# Varying a minibinder against a DUF882 protein

A leucine sits on a loop of our target, a DUF882 domain-containing protein from Azospirillum, and hydrophobic side chains of a 67-residue minibinder gather around it. Nearby lie several target arginines and a stretch of strands bearing aromatic rings.

Target: MDQPAAAALTRRGIFGLGAAVAVGVCDSRSAAAWEPAPERTLRIYNCLTGESFDGIYWAEGRPVAEAMARIDWVLRDHRSDDCHRIDLALLNRLSEMQEKLDSQHPFEVLSAFRSQETNRRVKGAATGSLHLQGRAVDLRLQGRRAVDLYRCALSFGDGGAGCYAKRNFVHVDTGPTRRWMGA

Starting binder: MITKEEAVELIRIGKLSFETIEDVGAFLRRLEESGPSEEELAEIKELRWDFVDLVLRLIDEDEEEAQ

All structures and binding outcomes here come from computation, and none has been measured. Each mutant is built on and compared with the baseline, the best design so far.

## Glu22→Val/Glu65→Ala

Binder Glu22, in helix 2, rests against target Tyr45, near the like-charged Glu108. Binder Glu65, in helix 3, has no steady contact. Should we worry that these replacements wreck binding?

Prediction: No, they seem to leave binding about the same, and the baseline stays.

Val22 keeps target Tyr45 and adds Cys47. Trading charge repulsion for a small hydrophobic contact apparently buys little in this pairing.

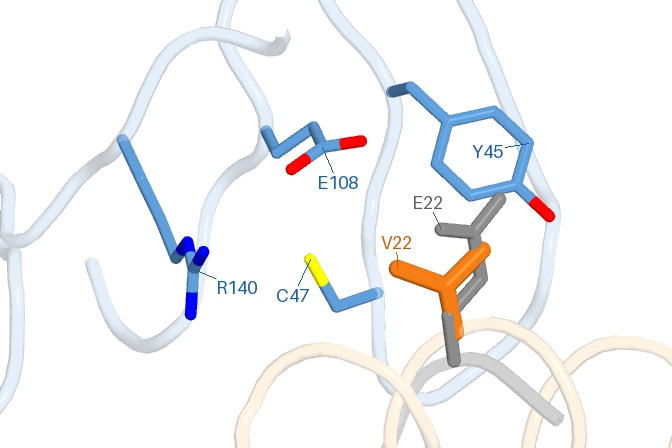
Glu22→Val beside target Tyr45, Cys47 and Glu108, with the old side chain gray, the new one orange and target residues blue. In every panel, a dashed line is a polar contact in that particular model; the discussion ignores those that don't recur across predictions.

## Leu56→Val/Glu61→Asn

In the binder's helix 3, Leu56 lies against target Thr118 and Val122, while Glu61 has no regular partner. Is this mutant an upgrade or a downgrade?

Prediction: A large downgrade.

No reliable bound arrangement emerges. Valine is shorter and less comfortable in helices than leucine, which may matter, but the two replacements cannot be separated.

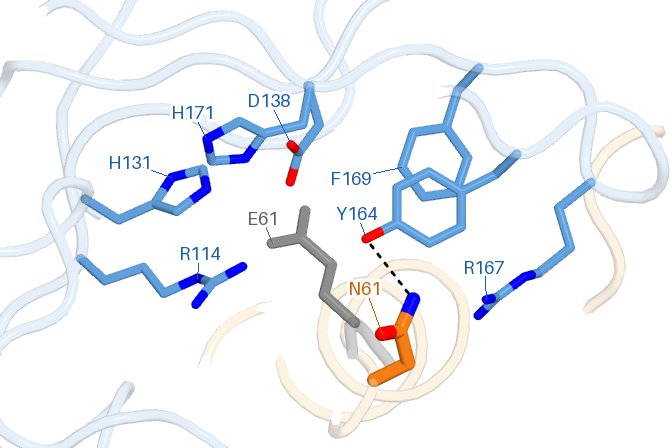
Glu61→Asn, shown with target Arg114, Tyr164 and Arg167.

## Leu58→Val/Glu63→Met

Binder Leu58 makes a backbone hydrogen bond to target Arg167. Further along helix 3, Glu63 only grazes target Gly124, His131, Tyr164 and His171. Does this pair weaken or strengthen the grip?

Prediction: It weakens it severely.

The binder cannot be placed with confidence, so no contacts explain the loss. A branched valine could strain the helix, though methionine may also contribute.

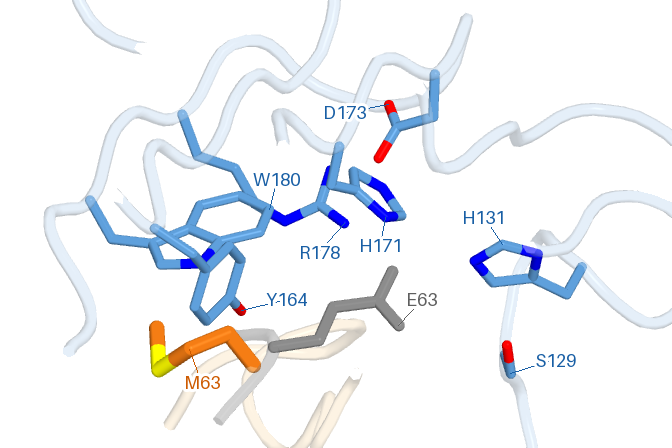
Glu63→Met, shown with target His131, Tyr164 and His171.

## Arg48→Ser/Leu56→Pro

On helix 3, binder Arg48 hydrogen-bonds to the backbone of the target's loop leucine, Leu48, and binder Leu56 meets target Thr118 and Val122. Would this mutant improve on the baseline?

Prediction: No, it is a major setback.

The complex has no dependable structure. Proline lacks the backbone hydrogen a helix needs and plausibly distorts this one, while serine may be too short to replace arginine's bond.

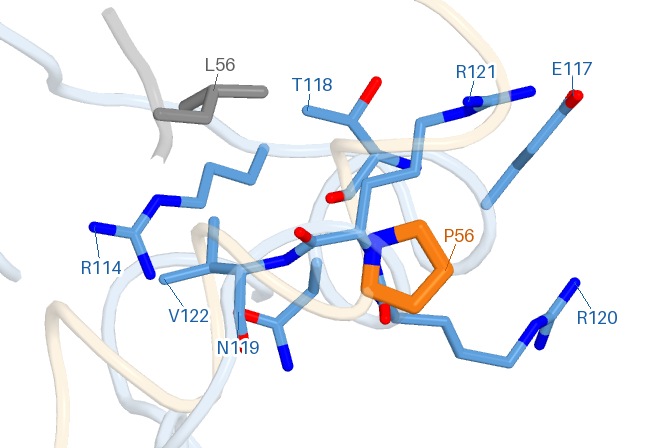
Leu56→Pro, laid onto the baseline's pose, with target Thr118, Arg121 and Val122.

## Ile59→Ala/Asp60→Glu

These binder residues are neighbors in helix 3, where Ile59 touches target Leu110 and Asp60 touches target Lys123. What is the verdict on replacing both?

Prediction: Unfavorable, with much weaker binding.

Where the binder sits becomes uncertain. Alanine removes most of a hydrophobic side chain facing the target's strands, a likely cost, although this mutant alone cannot assign blame.

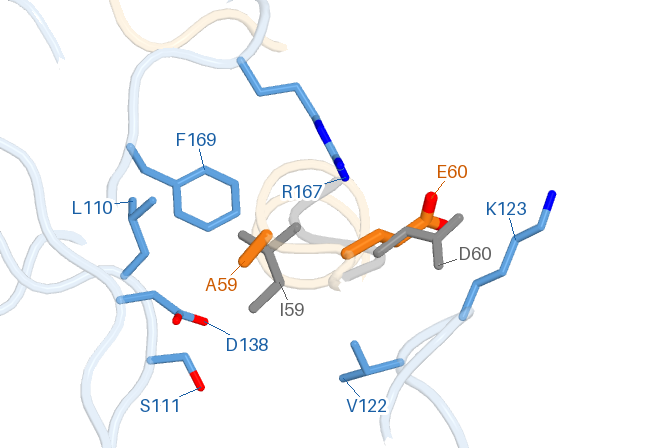
Ile59→Ala/Asp60→Glu, shown with target Leu110, Lys123 and Phe169.

## Glu63→Lys/Glu65→Ala

Binder Glu63 hovers at the edge of target His131, Tyr164 and His171, and binder Glu65 holds nothing steadily. Is there reason to fear for binding here?

Prediction: No, binding should improve, and this mutant becomes the baseline.

Lys63 forms a salt bridge with target Asp138, hydrogen-bonds to His131 and His171, and lies against Tyr164. A positive charge probably suits this acidic spot despite target Arg114 nearby. Binder Asp60 also gains a salt bridge to that arginine, while contacts with target Thr118 and Lys123 lapse. The structure points to lysine, but neither replacement is tested alone.

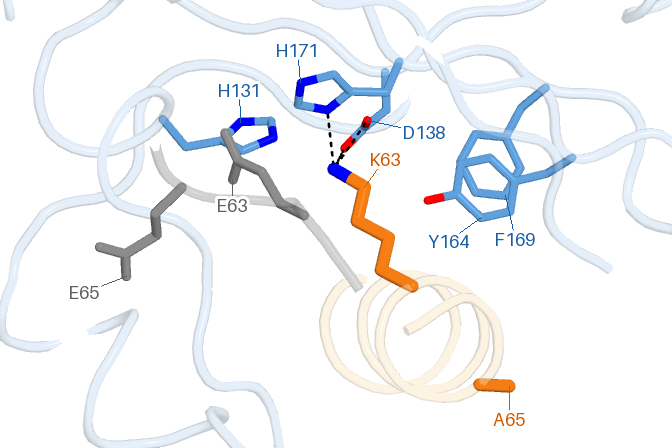
Glu63→Lys/Glu65→Ala, with the old binder laid onto the new pose, near target His131, Asp138 and His171.

## Trp49→Gln/Ile59→Glu

Binder Trp49, in helix 3, leans on target Arg79 and hydrogen-bonds to its backbone. Binder Ile59 now touches both target Leu110 and Phe169. Is this pair a step up or down?

Prediction: A long step down.

The binder shifts, and Gln49 loses the hydrogen bond. Glu59 bonds to target Ser111 and Arg114 but approaches the negative Asp138, and binder Asp60 loses its salt bridge. Putting charge on a hydrophobic patch may cost more than the new bonds repay.

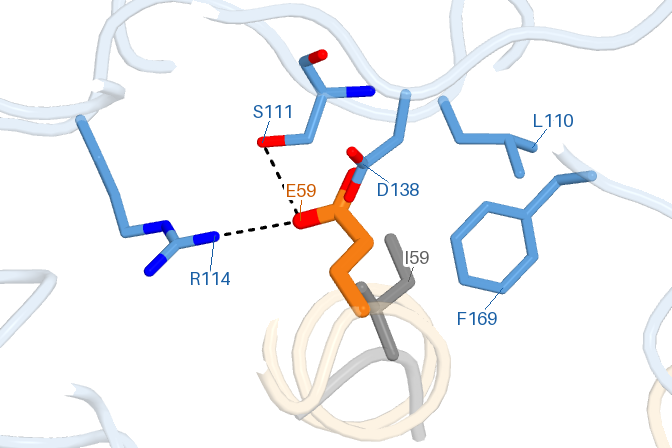
Ile59→Glu among target Leu110, Ser111, Arg114, Asp138 and Phe169.

## Glu22→Tyr/Arg48→Glu

Binder Glu22 contacts target Tyr45, and binder Arg48 bonds to the backbone of target Leu48. Do these replacements loosen or tighten the hold?

Prediction: They loosen it greatly.

No convincing complex forms. Glutamate cannot donate arginine's hydrogen bond, and tyrosine may crowd its neighbors, so either could be responsible.

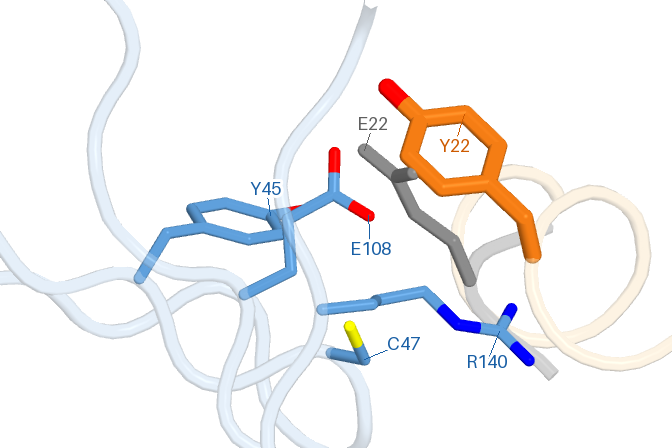
Glu22→Tyr, shown with target Tyr45, Cys47 and Glu108.

## Asp60→Leu

Binder Asp60 pairs with target Arg114 and touches Ala125. Would switching to leucine give us a better binder?

Prediction: No, it is a setback.

Leu60 reaches target Val122 and keeps Ala125, but cannot form the salt bridge. Binder Asp62 also loses packing against target Tyr164 and Arg167. Negative charge seems more useful at position 60 than extra hydrophobic surface.

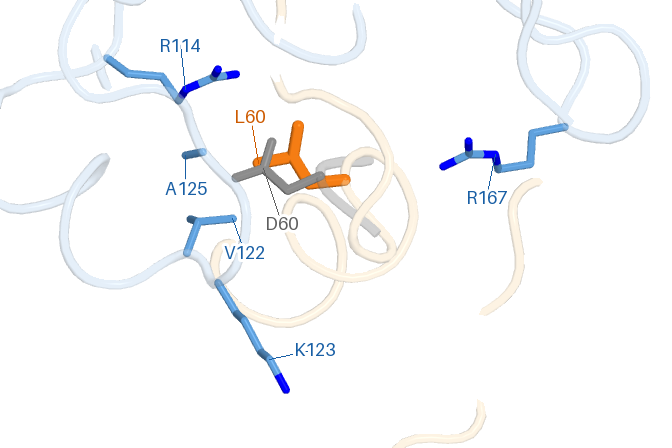
Asp60→Leu near target Arg114, Val122 and Ala125.

## Phe18→Gly

Binder Phe18, in helix 2, nestles against target Leu110, Arg167 and Phe169, with a backbone hydrogen bond to Arg140. How does glycine fare?

Prediction: Unfavorably, with weaker binding.

Only the backbone bond survives at this position, and binder Ile21 and Glu22 lose their packing against target Cys47 and Tyr45. The ring probably both covers the hydrophobic patch and steadies helix 2.

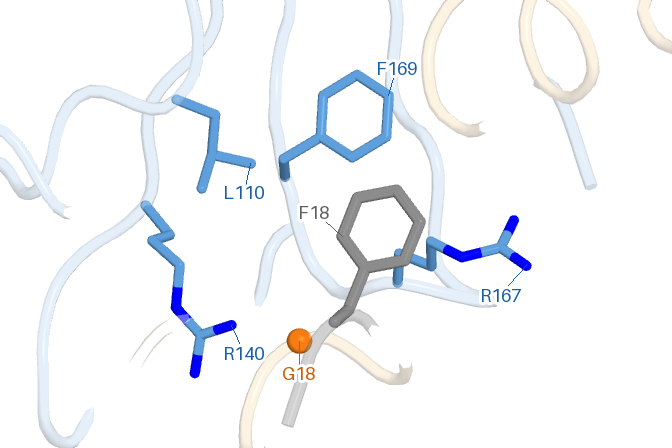
Phe18→Gly beside target Leu110, Arg140, Arg167 and Phe169.

## Val52→Leu

Binder Val52, in helix 3, fits among target loop residues Leu48, His78 and Arg79. Should one extra carbon worry us?

Prediction: Yes, binding is expected to worsen.

Leu52 keeps target Leu48 and His78 but loses Arg79, and the salt bridge from binder Arg29 to target Glu51 disappears. Both side chains are hydrophobic, so shape is the likely issue.

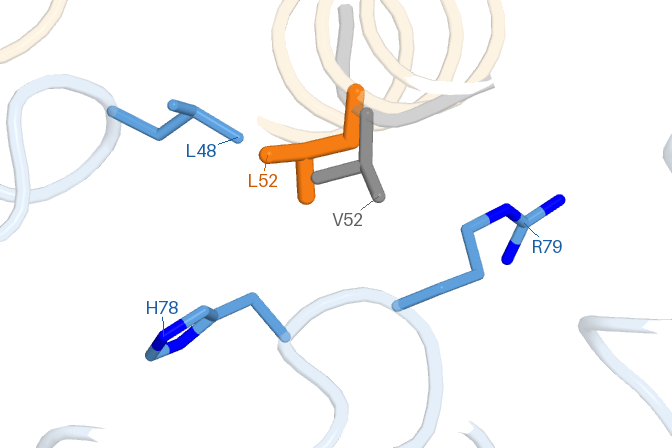
Val52→Leu among target Leu48, His78 and Arg79.

## Phe18→Glu

The ring of binder Phe18 covers target Leu110 and Phe169, with Arg167 and Arg140 alongside. Is glutamate an upgrade or a downgrade?

Prediction: A downgrade.

Glu18 keeps the backbone bond, touches target Arg140 and hydrogen-bonds to Asn168, but forms no salt bridge. Like glycine, it gives up the ring's hydrophobic contacts, which probably explains both results.

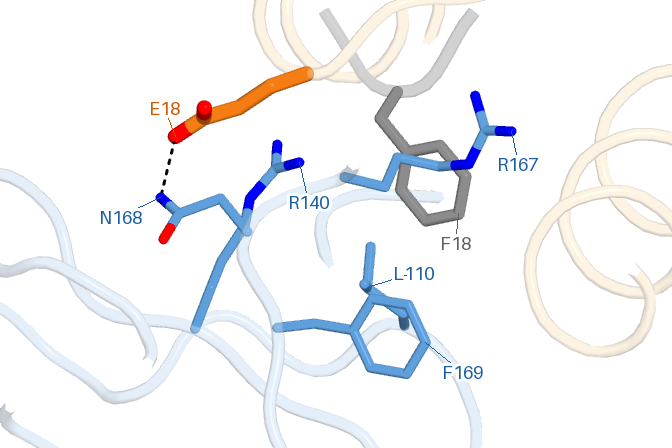
Phe18→Glu with target Leu110, Arg140, Asn168 and Phe169.

## Ile59→Met

Binder Ile59 sits on target Leu110 and Phe169. Does methionine, also hydrophobic, weaken or strengthen the grip?

Prediction: It weakens it sharply.

Met59 retains both contacts and extends to target Asp138. Meanwhile, binder Asp60 loses its salt bridge to target Arg114, and binder Lys63 its hydrogen bond to target His131. The longer chain may disturb this neighboring polar network.

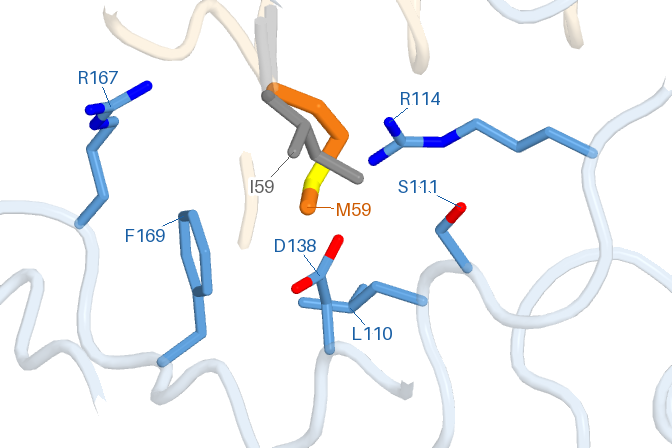
Ile59→Met with target Leu110, Arg114, Asp138 and Phe169.

## Asp60→Glu

Binder Asp60 bridges to target Arg114 and rests against Ala125. Would a longer acid improve on the baseline?

Prediction: Yes, it is an improvement, and Glu60 is carried forward.

Glu60 preserves both contacts and adds target Val122, while binder Leu58 regains its backbone bond to target Arg167. Glutamate seems to combine aspartate's charge with the packing leucine offers. This also casts suspicion on alanine in Ile59→Ala/Asp60→Glu, though that mutant has a different baseline.

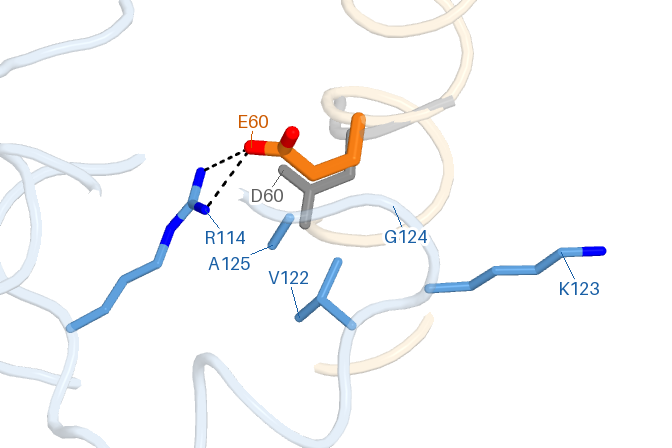
Asp60→Glu near target Arg114, Val122 and Ala125.

## Phe27→Met/Asp62→Glu

Binder Phe27, in helix 2, makes no lasting target contact. Binder Asp62, in helix 3, lies against target Tyr164, Arg167 and Phe169, forming a salt bridge with the arginine. What is the binding verdict?

Prediction: Favorable, with stronger binding, so both replacements join the baseline.

Glu62 keeps the same partners, and Met27 still has none. Binder Leu56 picks up target Arg114 and binder Ala66 picks up target Tyr164, while binder Leu58 releases target Arg167. The contacts do not clearly explain the gain, which could come from either replacement.

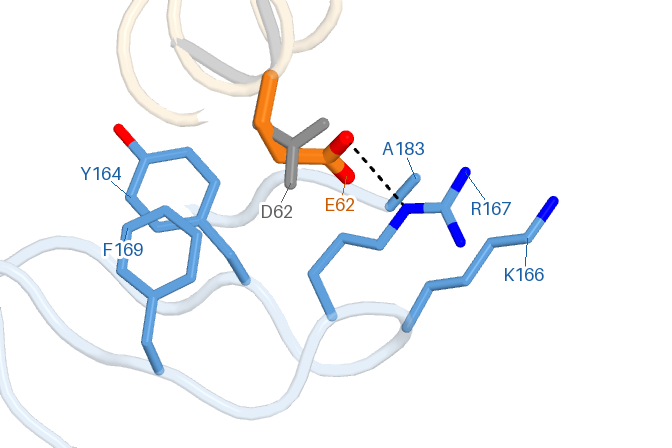
Asp62→Glu beside target Tyr164, Arg167 and Phe169.

## What this target wants

The best design of the series carries Phe27→Met/Asp60→Glu/Asp62→Glu/Glu63→Lys/Glu65→Ala. It is predicted to bind far better than the start, with a confidently modelled interface.

Final binder: MITKEEAVELIRIGKLSFETIEDVGAMLRRLEESGPSEEELAEIKELRWDFVDLVLRLIEEEKEAAQ

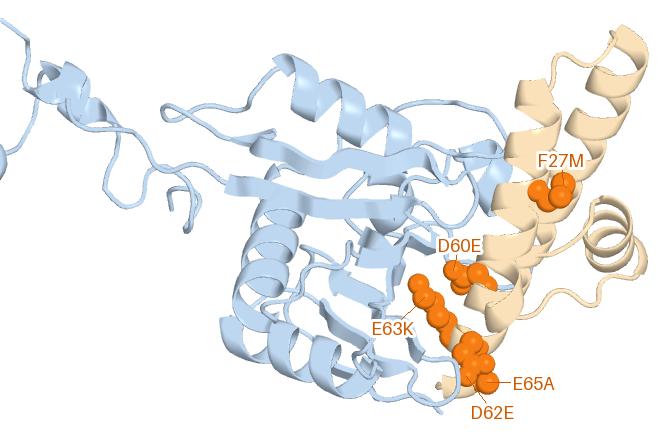
The final complex, with the target pale blue, the binder pale orange and side chains that differ from the start as orange spheres.

The predictions favor closely fitted hydrophobic side chains at the center. Binder Phe51, Val52 and Val55 surround target Leu48, while binder Phe18 and Ile59 cover target Leu110 and Phe169. Shape appears to count, since even leucine at 52 or methionine at 59 lowers predicted binding.

Around that center, they favor complementary charges: binder Lys63 toward target Asp138 and its neighboring histidines, Glu60 toward target Arg114, and an acid at 62 toward target Arg167. Binder Asp53 pairs with target Arg79 and Arg121 but is never varied. Binder Arg48, Trp49 and Leu56 look worth keeping, though they change only in double mutants.

The predictions argue against removing the ring at binder position 18, reshaping or charging 59, and dropping the negative charge at 60. Proline within helix 3, which carries most of the interface, is probably best avoided too.